Side-chain replacements in a nanobody directed at CutA

The site considered here on CutA, a periplasmic divalent cation tolerance protein from Colwellia, poses a problem of mixed chemistry. Acidic side chains and exposed backbone lie among aromatic rings and prolines, on a surface built from helices, strands and loops. A binder must cover the nonpolar parts while supplying partners for the polar groups it takes out of water.

Target sequence: MTSLYYIALTTCPNIEVATSIAQGAVKQQLTACVNIIPNIHSVYQWQGEIETDNELLLVMKTEQQTLKTLELFIMQQHPYETPEFICMNIESGAQAYLDWITNSLKK

Starting nanobody: QVQLQESGGGLVQAGGSLRLSCAVSGITVSRVGMYWYRQAPGKQRELVAIIFKSLSAWYADSAKGRFTISRDNTKNTVYLQMDNLKPEDTAVYYCNAERTPRQYWGQGTQVTVSS

Structure prediction before any mutation:
């Protein structure tokens, strides 16, 4: 079996949105912790042109069974029409920290 | 073509109220977050309020309790109700939409609050 624990990622256009989403997700016990990484440069192609934006990256620590509810929260709250939501399994971590993630989430 | 057009600004005495409107075309207001910004002379543009797709809202500390952002999906229009206005609220108010990868801005509406 894969680990129960996951990192989910989304990007936000400004600190106000990032903070609102982070606080909302923690308050609803959809994530134990959100790291907000400011000043990322997002580079992508749009209508044949290369675009660059300044954004913030949210790193959310959660569990497999909470991922779908977290995704729905992000899709509903996020100001982008098509927000980023991608997930990575946490292969291992310090057990006390992983236990804290479990204890922080809604059952 | 995405277009945003603000209206409803004007001159009002302190303590009064105004309702700003942002008529939107080319983008569906219920599918994106919508923002109100303001810019006073000689100051940087500041975020005043956000309405999220869920209809929840965020407000800057200077606006909490006095301003209310709302959305009418049938008219594709966003509103900023401004109550108990103060001279410090004098600014050009802009609505803004974020549809990745682009931001779209209106031309602004002047709000002037006199003593």
């Amino acid at each position: 079996m894969t680990s129960l624990y996951y990192i989910a990622l989304t990007t936000c256009p400004n600190i106000e949105v990032a903070t609102s989403i982070a606080q909302g997700a923690v308050k609803q016990q959809l994530t134990a912790c959100v790291n907000i990484i400011p000043n990322i440069h997002s580079v992508y192609q749009w209508q044949g042109e290369i675009e660059t934006d300044n954004e913030l990256l949210l790193v959310m620590k959660t569990e497999q069974q909470t991922l779908k509810t977290l995704e729905l929260f992000i899709m509903q709250q996020h100001p982008y029409e098509t927000p980023e939501f991608i997930c990575m399994n946490i292969e291992s971590g310090a057990q006390a920290y992983l236990d804290w993630i479990t204890n922080s989430l809604k059952k | 073509q995405v277009q945003l057009q603000e209206s409803g600004g004007g001159l009002v005495q302190a303590g009064g109220s105004l309702r700003l409107s942002c008529a939107v075309s080319g983008i569906t207001v219920s599918r994106v977050g919508m923002y109100w910004y303001r810019q006073a002379p000689g100051k940087q543009r500041e975020l005043v309020a956000i309405i999220f797709k869920s209809l929840s809202a965020w407000y800057a500390d200077s606006a909490k309790g006095r301003f209310t952002i709302s959305r009418d999906n049938t008219k594709n229009t966003v509103y900023l109700q401004m109550d108990n206005l103060k001279p410090e609220d004098t600014a050009v108010y802009y609505c803004n939409a974020e549809r990745t990868p682009r931001q779209y801005w209106g031309q602004g509406t002047q709000v002037t609050v006199s003593s």

All structures and outcomes are computed rather than measured, with each effect obtained by comparing predicted interfaces. Residues are numbered sequentially along each chain, without an antibody scheme. Replacements are always in the nanobody, and each mutant is made from and compared with the template, the best design up to that point.

Mutant 1. With S to N at position 54 and R to L at position 102, predicted binding is improved. In CDR2, N54 keeps the serine's backbone hydrogen bond with target Q76, but packs against target Q77 instead of hydrogen bonding to it. In CDR3, L102 gives up a salt bridge with target E51 and finds no steady partner. Binder F52 gains packing against target V17 and P79, which may contribute, while binder T100 loosens from target Y80. Both replacements enter the template, their separate effects unknown.

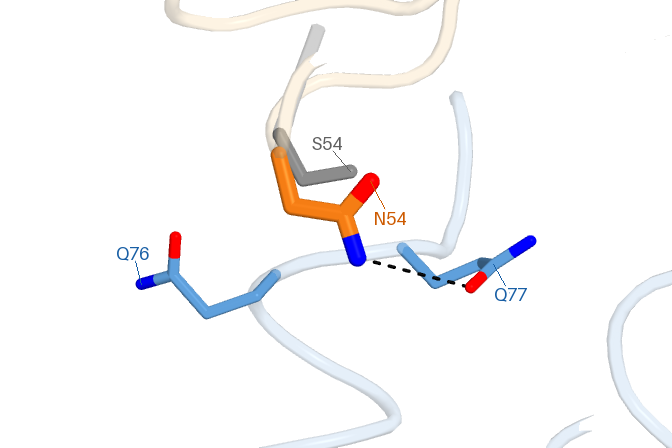
S to N at position 54 beside target Q76 and Q77, with the old side chain gray, the new one orange and target residues blue. Here and below, any dashes link polar atoms that lie close in one sampled model; the text counts only contacts that most of the models share.

Mutant 2. F to Y at position 52 and S to G at position 56 are together predicted to diminish binding greatly. In the template, binder F52 lies against target V17, S20, Q77 and P79, and binder S56 hydrogen bonds to target Q77. The mutant cannot be placed reliably. An added hydroxyl may suit the ring's partly nonpolar seat poorly, and glycine removes a hydrogen-bonding group while making CDR2 more flexible.

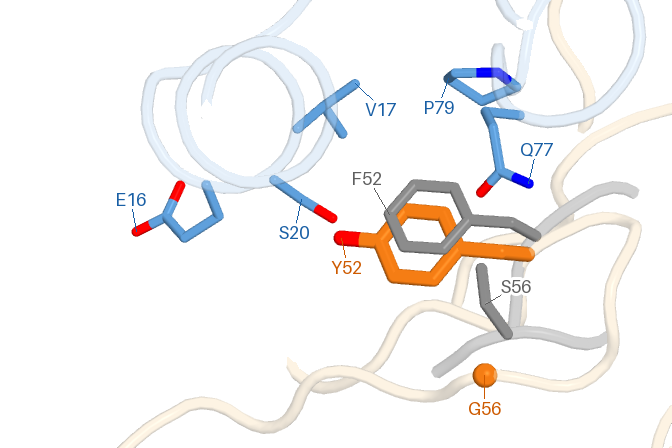
F to Y at position 52 and S to G at position 56, with target V17, S20, Q77 and P79.

Mutant 3. Carrying N to S at position 54 and P to Y at position 101, this mutant underperforms by a wide margin in silico. Binder P101 normally rests on the rings of target Y44 and W46, but no dependable complex emerges here. Since the starting design accommodates S54, the likelier cause is trading a compact, loop-stiffening proline for a bulky tyrosine.

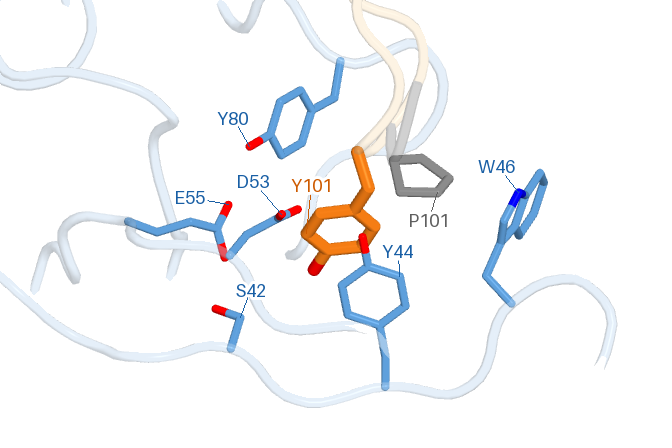
P to Y at position 101, with target Y44, W46, D53 and Y80.

Mutant 4. G to K at position 33, N to S at position 54 and T to W at position 100 leave predicted binding greatly reduced. In the template, G33 of CDR1 shares a backbone hydrogen bond with target P79, and binder T100 only grazes the target. Lysine could obstruct that close backbone approach, or tryptophan could crowd CDR3, but the modelled complex is too uncertain to decide.

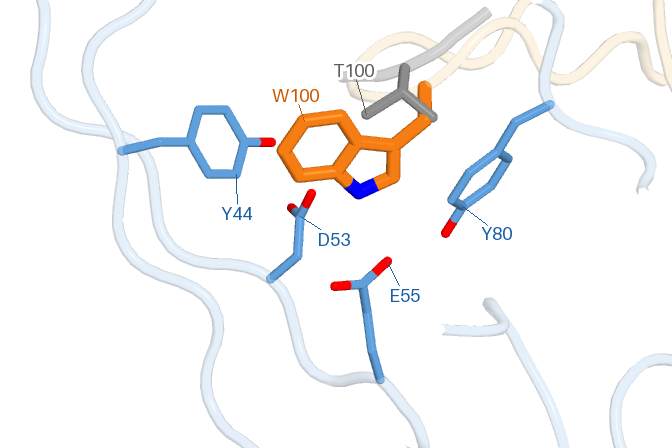
T to W at position 100, overlaid on the template's pose, with target Y44, D53, E55 and Y80.

Mutant 5. Combining R to T at position 31, N to S at position 54 and E to H at position 98 is predicted to diminish binding. Binder T31 loses the arginine's salt bridge with target E81, and binder S54 merely brushes target Q77. Binder H98 gains packing against target P13 and Y80, and binder I27 and Y35 also gain contacts, while binder F52 and P101 lose some. The new packing apparently fails to offset these losses.

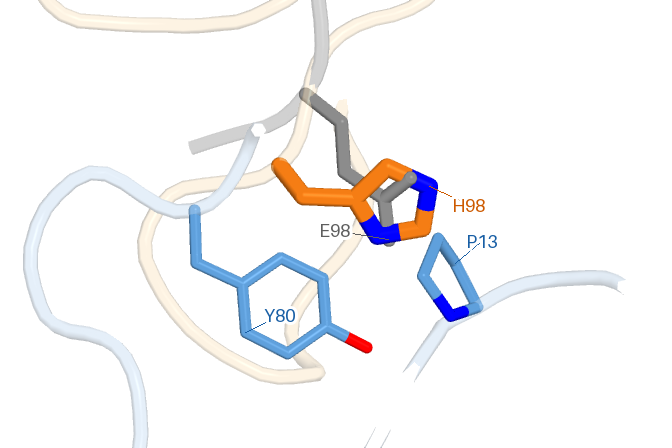
E to H at position 98, with target P13 and Y80.

Mutant 6. After I to V at position 50 and E to W at position 98, predicted binding is sharply reduced. Both original residues make only glancing contact, binder I50 with target E16 and V17, and binder E98 with target P13, P79 and Y80. The mutant has no well-defined bound position, and these contacts do not explain the loss.

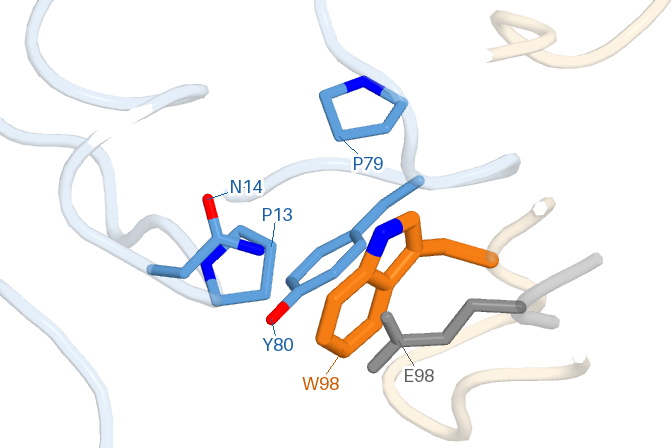
E to W at position 98, with target P13, N14, P79 and Y80.

Mutant 7. With Y to V at position 35 and F to P at position 52, the nanobody severely underperforms in silico. Its placement becomes uncertain. Both replacements remove aromatic rings near target V17 and P79, plausibly leaving that nonpolar patch uncovered, and proline may also distort CDR2.

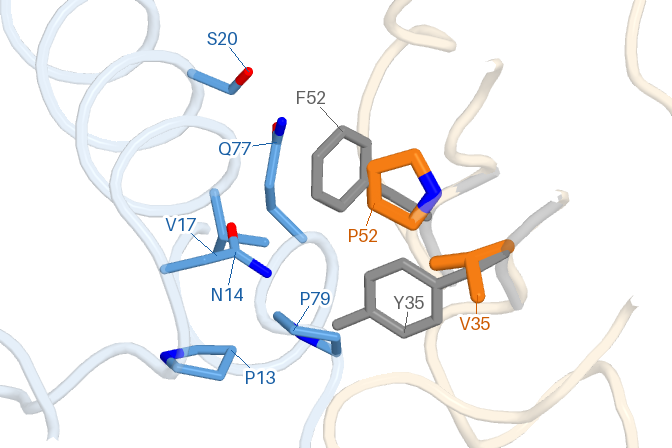
Y to V at position 35 and F to P at position 52, overlaid on the template's pose, with target V17, S20, Q77 and P79.

Mutant 8. Y to F at position 35 and R to Q at position 99 are predicted to boost binding. Binder F35 settles against target V17 and P79, which tyrosine only skimmed, as binder F52 withdraws from them. Where binder R99 hardly reached target E81, Q99 hydrogen bonds to the backbone of target P79 and E81 and packs against target Y80. An amide both donates and accepts hydrogen bonds, which probably suits this exposed backbone. Binder E98 also gains contact with target P13, and binder T100 with target D53 and Y80. The pair is carried forward.

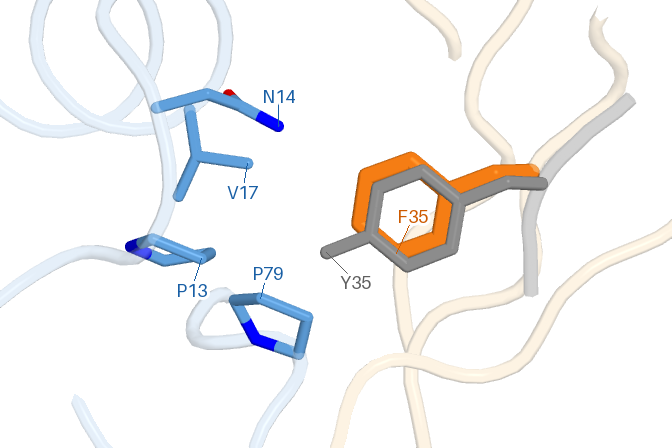
Y to F at position 35, with target P13, N14, V17 and P79.

Mutant 9. With V to I at position 32 and Q to R at position 99, predicted binding is greatly reduced. Binder I32, like valine, stays at the edge of contact. Binder R99 forms a salt bridge with target E81 but forfeits the glutamine's hydrogen bonds to the backbone, and binder T100 loses its packing against target D53 and its hydrogen bond to target Y80. A charge pair seems a poor substitute for that network.

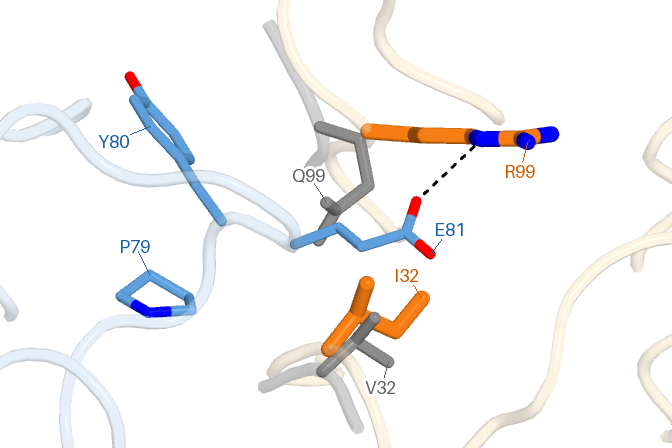
V to I at position 32 and Q to R at position 99, with target P79, Y80 and E81.

Mutant 10. N to L at position 54 and T to Y at position 100 give a mutant that strongly underperforms in silico. No trustworthy bound arrangement is found. Leucine cannot make the side-chain hydrogen bond that binder N54 offers target Q77 in this template, and tyrosine may fit poorly where binder T100 meets target D53 and Y80.

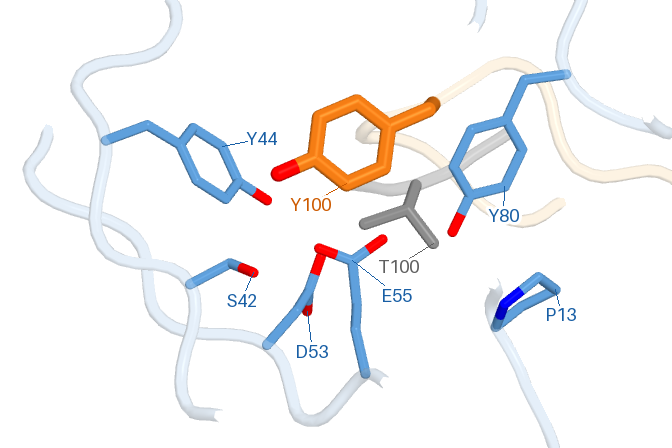
T to Y at position 100, with target Y44, D53, E55 and Y80.

Mutant 11. Bearing V to I at position 32, F to Y at position 35 and T to R at position 100, this mutant outperforms the template in silico. Binder I32 now packs against target E81, while binder Y35 keeps its packing on target V17 but not P79. Binder R100 lies against target D53 and Y80 without the threonine's hydrogen bond. Its charge may suit the acidic surroundings, although no salt bridge appears. Binder N54 loses its hydrogen bond to target Q77, and binder E98 loosens from target P13. All three replacements enter the template, and the tolerance of I32 here suggests that R99 was the liability in mutant 9.

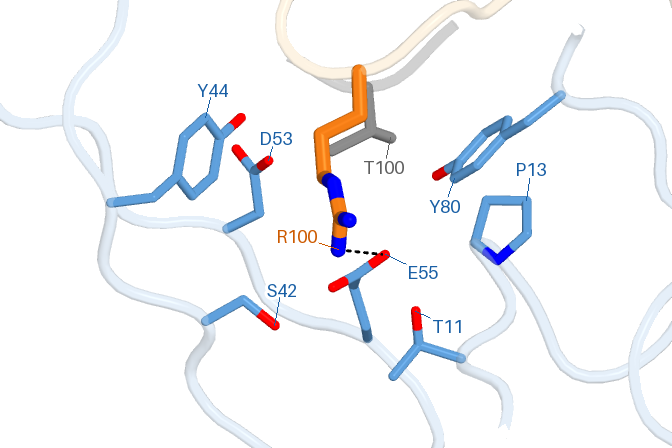
T to R at position 100, with target Y44, D53, E55 and Y80.

Mutant 12. F to I at position 52 and K to R at position 53 are predicted to diminish binding severely. In the template, binder K53 hydrogen bonds to the backbone of target M75, H78 and Y80, where a helix gives way to a loop. Arginine keeps the charge, but its broad, flat tip may not fit there, and isoleucine lacks the ring that covers target V17, S20 and Q77. The mutant's own contacts cannot be established.

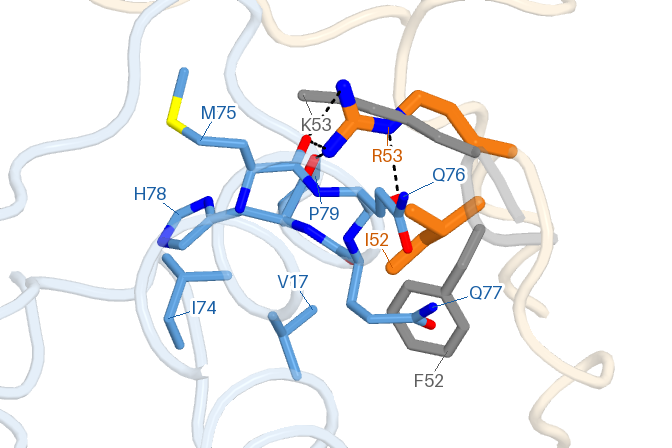
F to I at position 52 and K to R at position 53, with target V17, M75, Q77 and H78.

Mutant 13. For K to I at position 53 with E to F at position 98, predicted binding is greatly reduced. The bound orientation is unresolved. Isoleucine has no side-chain donor for the target backbone that lysine engages, a likely cost, though a ring at position 98 near target P13 and Y80 may also interfere.

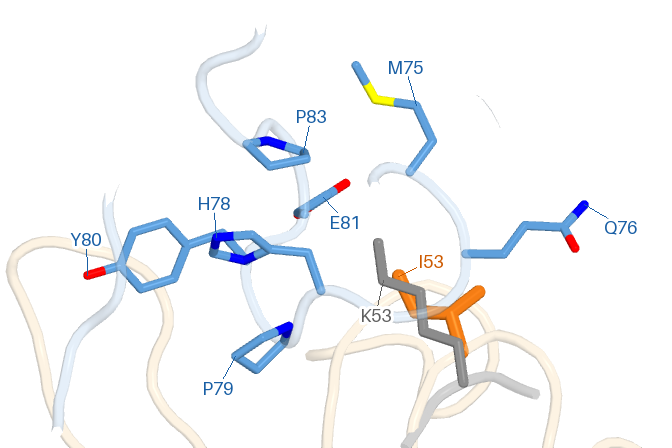
K to I at position 53, with target M75, Q76, H78, P79 and Y80.

Mutant 14. The mutant with F to T at position 52 and W to K at position 58 underperforms heavily in silico. It has no convincing fit to the target. Threonine probably covers less of target V17, S20 and Q77, and lysine removes the ring that rests on target E16. Any attraction between that lysine and glutamate appears insufficient to compensate.

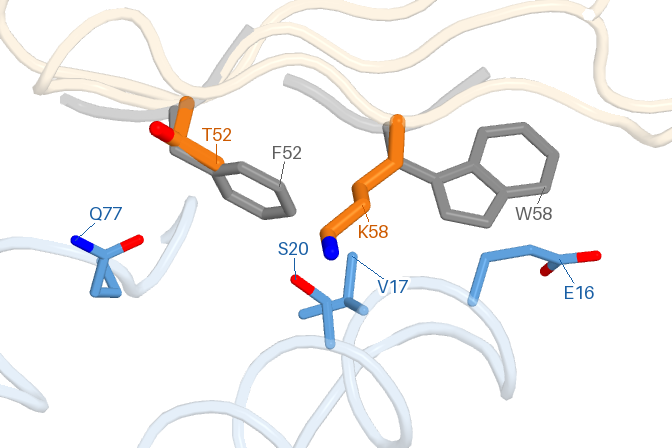
F to T at position 52 and W to K at position 58, with target E16, V17, S20 and Q77.

Mutant 15. I to H at position 32 and I to W at position 50 are predicted to diminish binding sharply. Binder I32 packs against target E81 in the template, and binder I50 sits just short of target E16 and V17. The new contacts are indeterminate, but histidine may disturb CDR1, or tryptophan may overfill the gap.

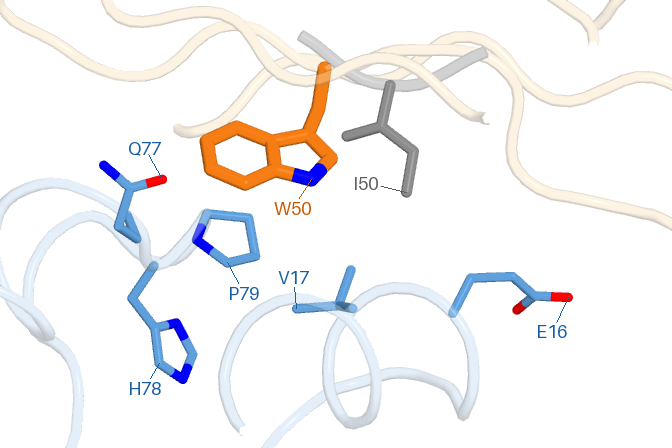
I to W at position 50, with target E16, V17, Q77 and P79.

Mutant 16. With R to S at position 31 and R to L at position 100, predicted binding is greatly reduced. Binder S31 meets target E81 through a hydrogen bond in place of a salt bridge. Binder L100 keeps contact with target D53 and Y80 and adds E55, setting hydrocarbon against carboxylates. Binder I32 also loosens from target E81, and binder Q99 loses its hydrogen bond to target P79. Removing positive charge from an acidic surface is a plausible cause, though neither replacement is isolated.

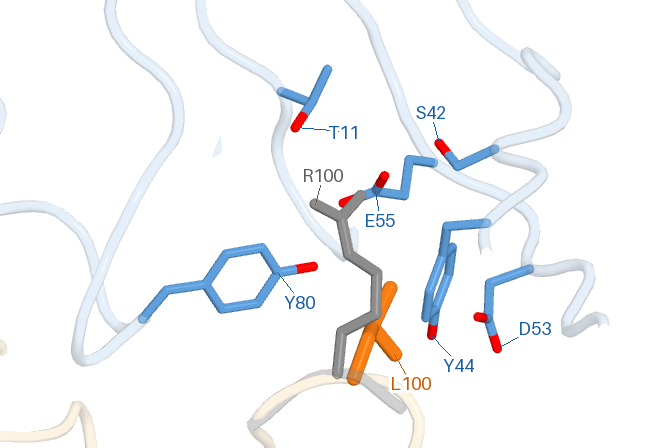
R to L at position 100, with target Y44, D53, E55 and Y80.

The best design overall is mutant 11, which far outperforms the starting nanobody in silico and has a confidently predicted interface. It carries V to I at position 32, S to N at position 54, R to Q at position 99, T to R at position 100 and R to L at position 102.

Final nanobody: QVQLQESGGGLVQAGGSLRLSCAVSGITVSRIGMYWYRQAPGKQRELVAIIFKNLSAWYADSAKGRFTISRDNTKNTVYLQMDNLKPEDTAVYYCNAEQRPLQYWGQGTQVTVSS

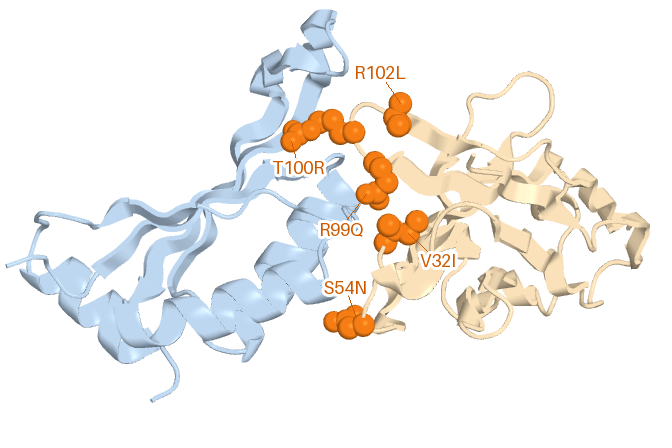
The whole final complex, with the target pale blue, the binder pale orange and side chains that differ from the start as orange spheres.

The predictions favor a binder that satisfies the target backbone from M75 to E81, using lysine at position 53, glutamine at 99 and the main chain of G33 and N54. They favor arginine at 31 and 100, facing target E81 and D53 respectively. Nonpolar cover comes from binder F52 and either phenylalanine or tyrosine at 35 over target V17, from binder L47 and W58 against target E16, and from binder P101 on target Y44 and W46. In the final design, binder L102 also reaches target W46, and binder I32 rests on target E81.

Because the replacements come in combinations, these single-position preferences remain inferences. With that limit, the predictions disfavor removing the rings at 35, 52 and 58, placing large aromatic side chains at 50, 98, 100 or 101, enlarging G33, stripping positive charge from 31 and 100, and exchanging the backbone hydrogen bonds of Q99 for a salt bridge.